An arginine sits among the largely hydrophobic strands of this site on a probable chorismate pyruvate-lyase from Gammaproteobacteria, putting a positive charge in an otherwise greasy surface.

Target sequence: MPDRHSLSIQSASTHWRSYRRAPSIKLPRKWRHWLLDQGSLTQRLIEKSDKNFHVEVVYLGWDKPSASEAHALNIHPRQQVLIREVRLCGYGTPWVYARSIIPASTLNGPQRVLKGLGNRPLGALLFKDPTMKRGPIETAQLPLNQGPEQAWARRSVFYLRGKPLLVTEVFLESLLNVQ

Starting minibinder, 94 residues: DEEDDKEDQRLFLEFADYLIMFVADGGQNKKIIKKLLKASKKMMKHLKKRIKKAKKKGGKEGKAEVAHFKGMYDFFSSIYEMAQVYLAKVKAAE

All structures and outcomes here are computed rather than measured, so the predicted effects on binding may be mistaken.

That arginine is the target's R84. From the binder's first helix, D17 forms a salt bridge with it, and I20 and M21 lie against it. The binder's third helix reaches the target's P130 to M132 loop. Each candidate adds binder mutations to the baseline, meaning the best design so far.

Candidate 1 combines F12I, A16Y and M82Y, and is far inferior by the score. In the baseline, F12 and A16 both meet target L82, while M82 rests on target P130 and L160. Two new tyrosines may crowd those places, but the model cannot place this binder reliably, so the cause stays open.

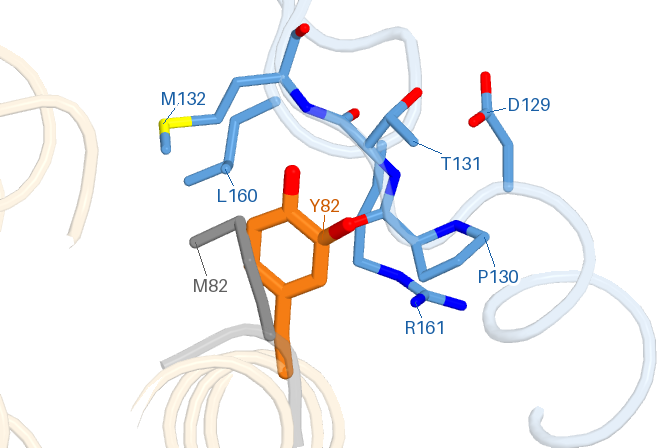
M82Y near target P130, M132 and L160, with the old side chain gray, the new one orange and target residues blue. Dashes in these pictures mark polar contacts in a single prediction; the text follows the consensus of the predictions, so the two can differ.

With V23N, N29H, S78D and E81I, candidate 2 is much less likely to bind, by the model. No dependable pose emerges. V23N is my main suspect, since it puts a polar amide where valine fits among the target's hydrophobic M132, F158, L160 and L165.

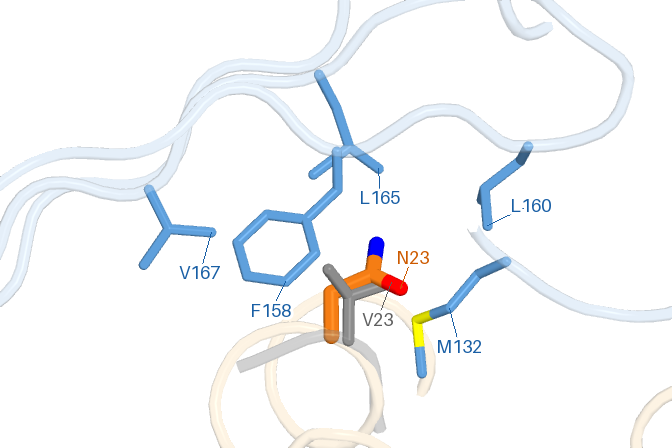
V23N laid onto the baseline pose, with target M132, F158, L160 and L165.

Candidate 3 carries L19V, A67I and E81N, and the modelled interface deteriorates. Binder L19 leans on target L160, whereas the shorter valine only grazes L160 and I102. Positions 67 and 81 make no lasting contact before or after, which suggests that lost reach at 19 is the cost.

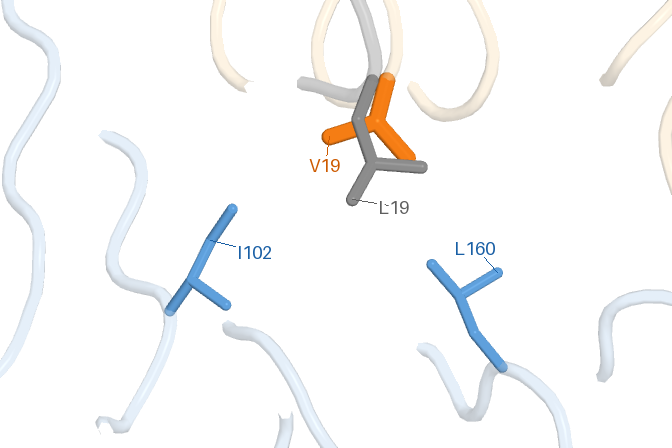
L19V beside target I102 and L160.

I20N and D25Q make candidate 4 far inferior by the score. Binder I20 normally fits against target R84, S100 and I102, and D25 hydrogen-bonds to target S40. Asparagine offers less nonpolar surface and glutamine changes both reach and charge, so either could explain why no reliable complex appears.

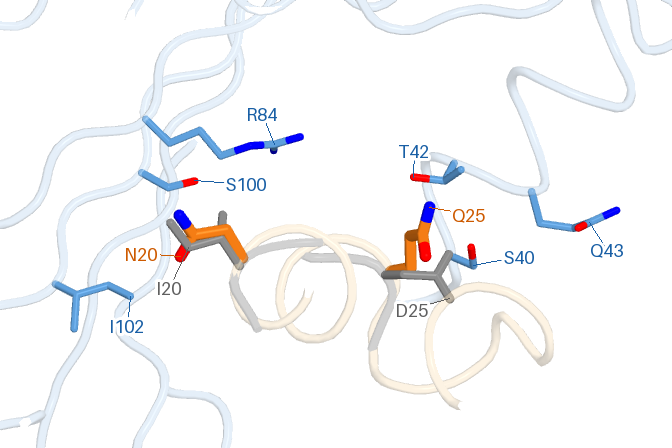
I20N and D25Q overlaid on the baseline pose, with target S40, R84, S100 and I102.

Candidate 5, with D17Q, I20Y and N29H, is less likely to bind, by the model. Neutral Q17 gives up the salt bridge to target R84. Y20 keeps target R84 and S100 but trades I102 for V167, and binder F12 comes off target W62 and L82. A new hydrogen bond from H29 to target Q43 apparently cannot compensate.

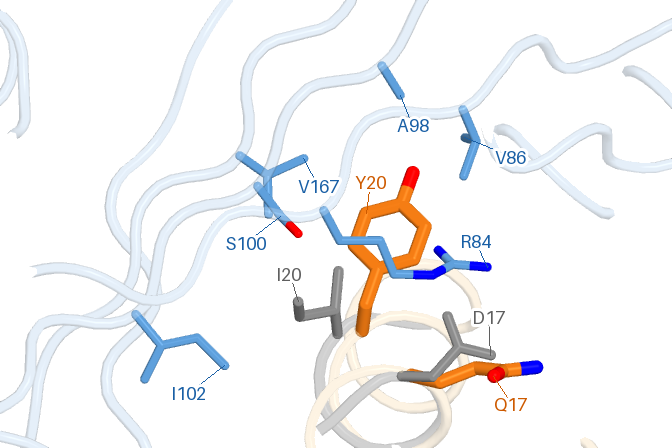
I20Y and D17Q around target R84, S100, I102 and V167.

Next come S78E and Y86R in candidate 6, where the modelled interface deteriorates sharply. E78 gains a salt bridge with target R161. R86, however, loses the tyrosine's packing against target T131 and M132 and its hydrogen bond to the M132 backbone. That hold on the loop probably matters more than an added charge pair.

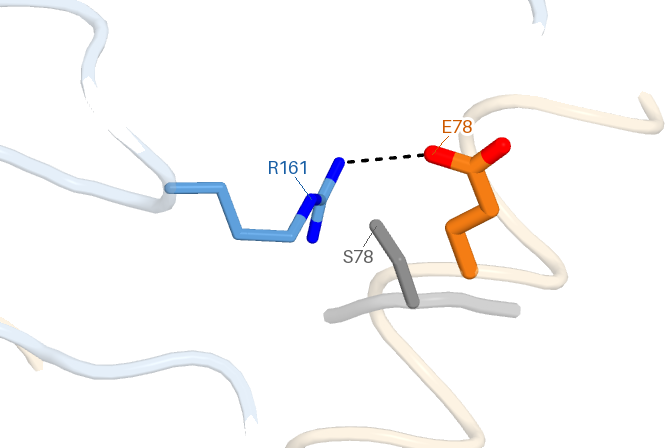
S78E next to target R161.

Candidate 7 introduces G26M and F76Y and is superior by the score. Glycine, in the loop after the first helix, has no side chain to offer, while methionine reaches target S40 and F158. Y76 only brushes target L107, and binder D17 loses its packing against target R84. The methionine looks the likelier contributor, though neither mutation is tested alone. Both enter the baseline, replacing the starting design.

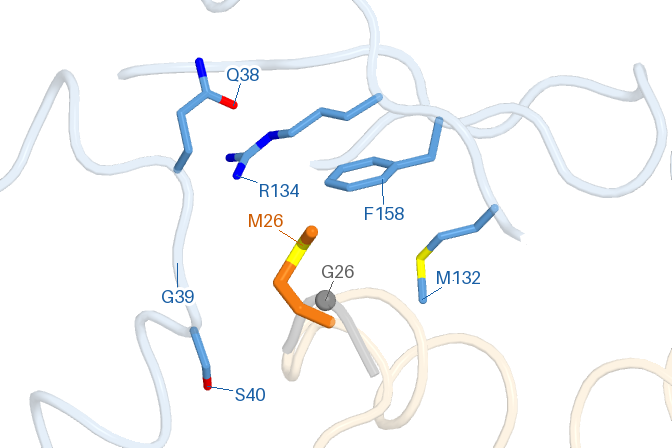
G26M with target S40, M132 and F158.

A24R and E81L leave candidate 8 about level by the score. Where alanine hardly meets the target, R24 hydrogen-bonds to target S100 and pairs with E169, but it also approaches the like charge of R84. L81 exchanges the baseline's salt bridge to target R161 for contact with F127. The gains and losses may cancel, and neither mutation is kept.

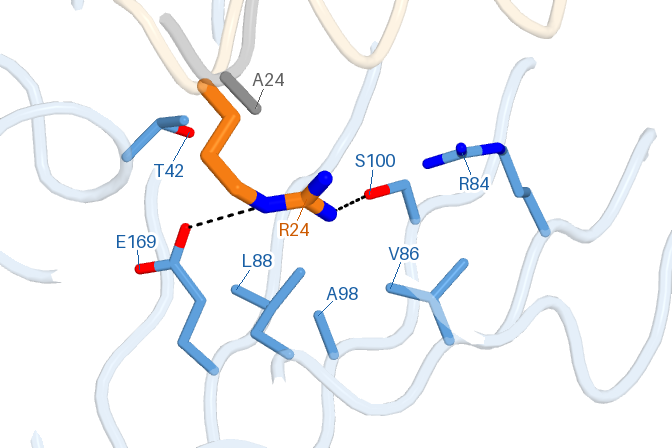
A24R among target R84, S100 and E169.

Candidate 9 has D25G, N29L and E81R, and by the model it is much less likely to bind. Its placement is uncertain, so explanations are tentative. Glycine removes the side chain that hydrogen-bonds to target S40 and may loosen the helix end, while R81 reverses the charge facing target R161.

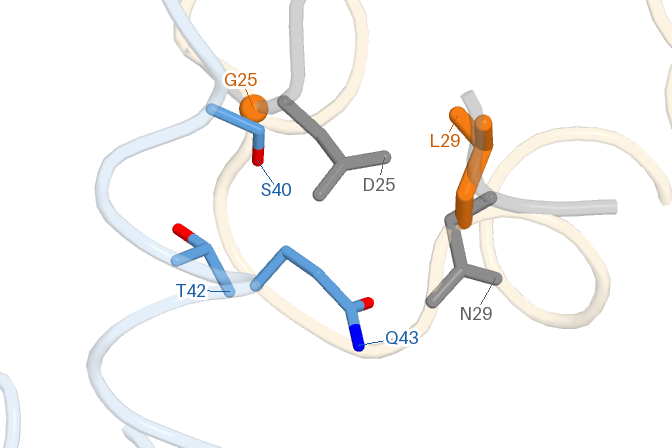
D25G and N29L near target S40, T42 and Q43.

For candidate 10, F12E, L13T and F22E give a far inferior result by the score. In the baseline, F12 covers target W62 and L107, L13 meets target L60, and F22 meets target M132. No convincing pose remains, plausibly because two carboxylates are costly to bury against those nonpolar partners.

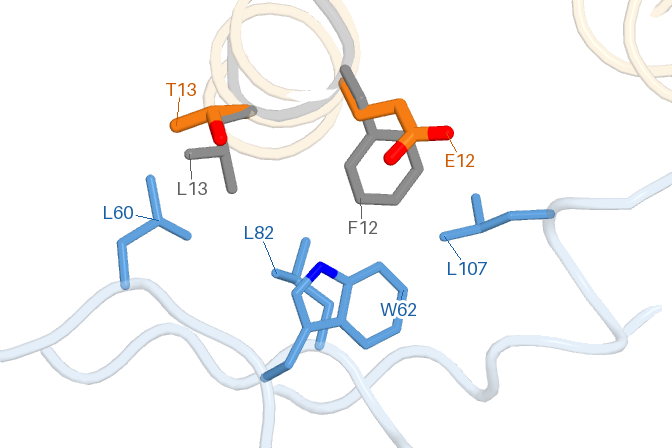
F12E and L13T superimposed on the baseline pose, with target L60, W62, L82 and L107.

Candidate 11 brings L13F, M26E, M82Q and Y86W, and the modelled interface deteriorates badly. F13 spreads onto target G61 and L82, and E26 trades target S40 and F158 for Q38, G39 and a salt bridge with R134. Meanwhile Q82 loses target L160, and W86 lacks the hydrogen bond to target M132. The binder shifts, and its new contacts seem a poor exchange for the old ones.

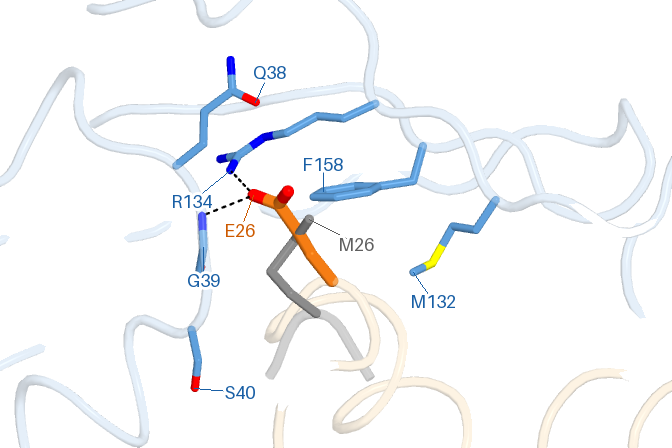
M26E with target Q38, G39, R134 and F158.

Pairing A16Y with F22L, candidate 12 comes out far inferior by the score. L22 still touches target M132. Y16 extends beyond target L82 to L60, R84 and I102, but the binder moves and its E81 loses the salt bridge to target R161. A16Y also appears in candidate 1, so I suspect the ring is too large for the helix to keep its seat.

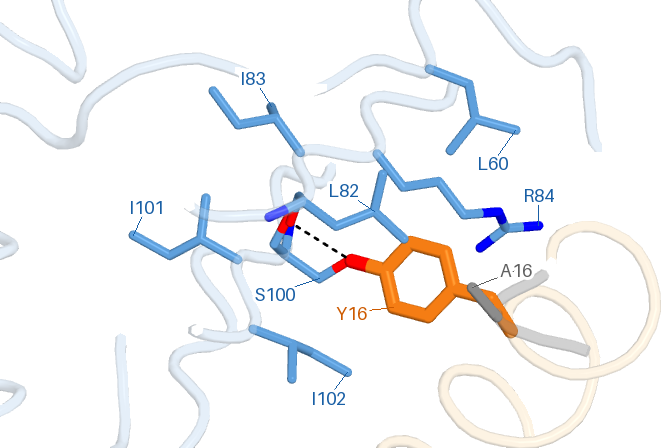
A16Y against target L60, L82, R84 and I102.

In candidate 13, the mutations are A24M, H46L and V85I, and the modelled interface improves. M24 reaches target V167 without bringing a positive charge toward R84, as arginine does. I85 keeps valine's contact with target P130, and L46 in the second helix has no steady partner on the target. A few contacts lapse, including binder V23 with target L160, but the new hydrophobic packing may outweigh them. All three mutations are carried forward.

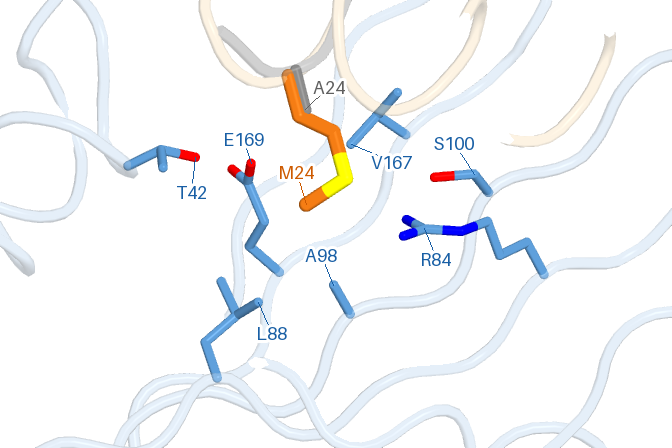
A24M with target R84, S100, V167 and E169.

Candidate 14 makes D8Q, Q9E, F12I and L13V, and is more likely to bind, by the model. E9 now lies against target W62 and hydrogen-bonds to it, where glutamine has no stable contact. The smaller I12 keeps target L107 but releases W62 and L82, V13 stays on target L60, and Q8 skims target N108. Binder F15 takes over from F75 at target L107, and binder L19 gains target L165. Smaller side chains may let the helix settle differently. All four join the baseline, showing that F12I, also in candidate 1, is acceptable in this company.

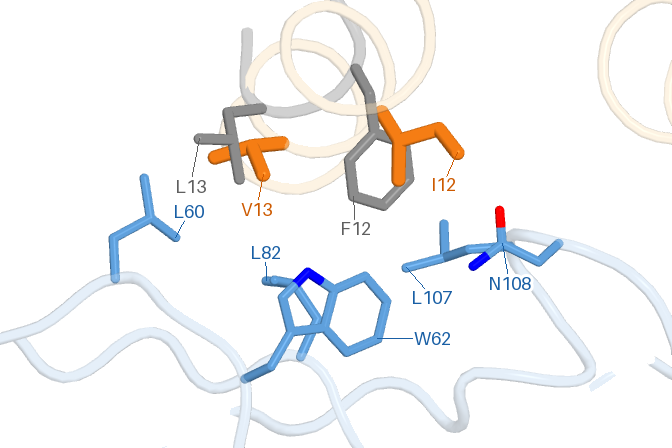
F12I and L13V facing target L60, W62, L82 and L107.

With F15A, L19F, I20E and K89E, candidate 15 is far inferior by the score and is dropped. The model finds no trustworthy arrangement. Alanine removes the ring on target L107, F19 adds bulk by target L160 and L165, and E20 puts a charge beside target I102. Having target R84 nearby does not appear to make an acid suitable there, although the four effects cannot be separated.

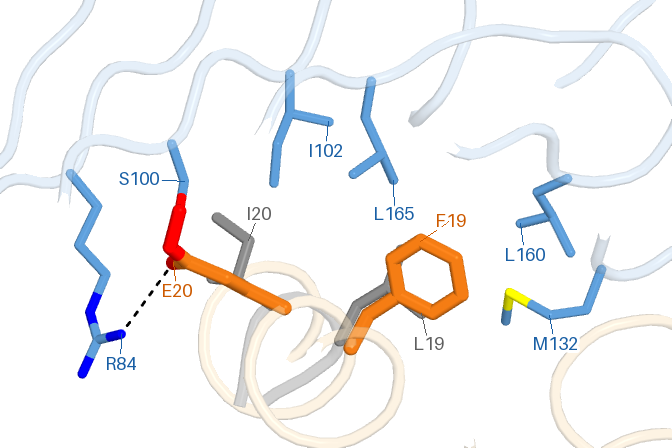
I20E and L19F laid onto the baseline pose, with target R84, I102, L160 and L165.

The best design overall is candidate 14, far superior to the start by the score and with a confidently predicted interface. It carries D8Q, Q9E, F12I, L13V, A24M, G26M, H46L, F76Y and V85I.

Its sequence: DEEDDKEQERLIVEFADYLIMFVMDMGQNKKIIKKLLKASKKMMKLLKKRIKKAKKKGGKEGKAEVAHFKGMYDFYSSIYEMAQIYLAKVKAAE

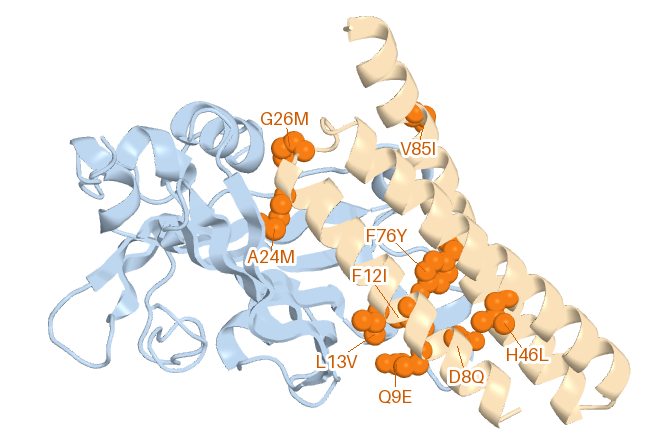
The whole final complex, with the target pale blue, the binder pale orange and side chains that differ from the start as orange spheres.

For this target, the predictions favor a first helix that lays a hydrophobic face across the strands. On the binder, that means a small A16, aliphatic L19, I20 and V23, and methionines at 24 and loop position 26 to reach target V167 and F158. Modest nonpolar side chains suffice at 12 and 13, at least with E9 alongside to engage target W62. The favored polar anchors are binder D17 opposite target R84 and binder D25 opposite target S40. On the third helix, M82, I85 and Y86 hold the target's P130 to M132 loop, with the tyrosine hydrogen-bonding to its backbone.

The predictions disfavor designs with tyrosine at binder position 16 or 20, a shorter side chain at 19, polar replacements on the hydrophobic face, or the loss of D25 or Y86. Extra salt bridges do not rescue designs that give up those contacts. Since every candidate changes several residues, each of these preferences is an inference from combinations.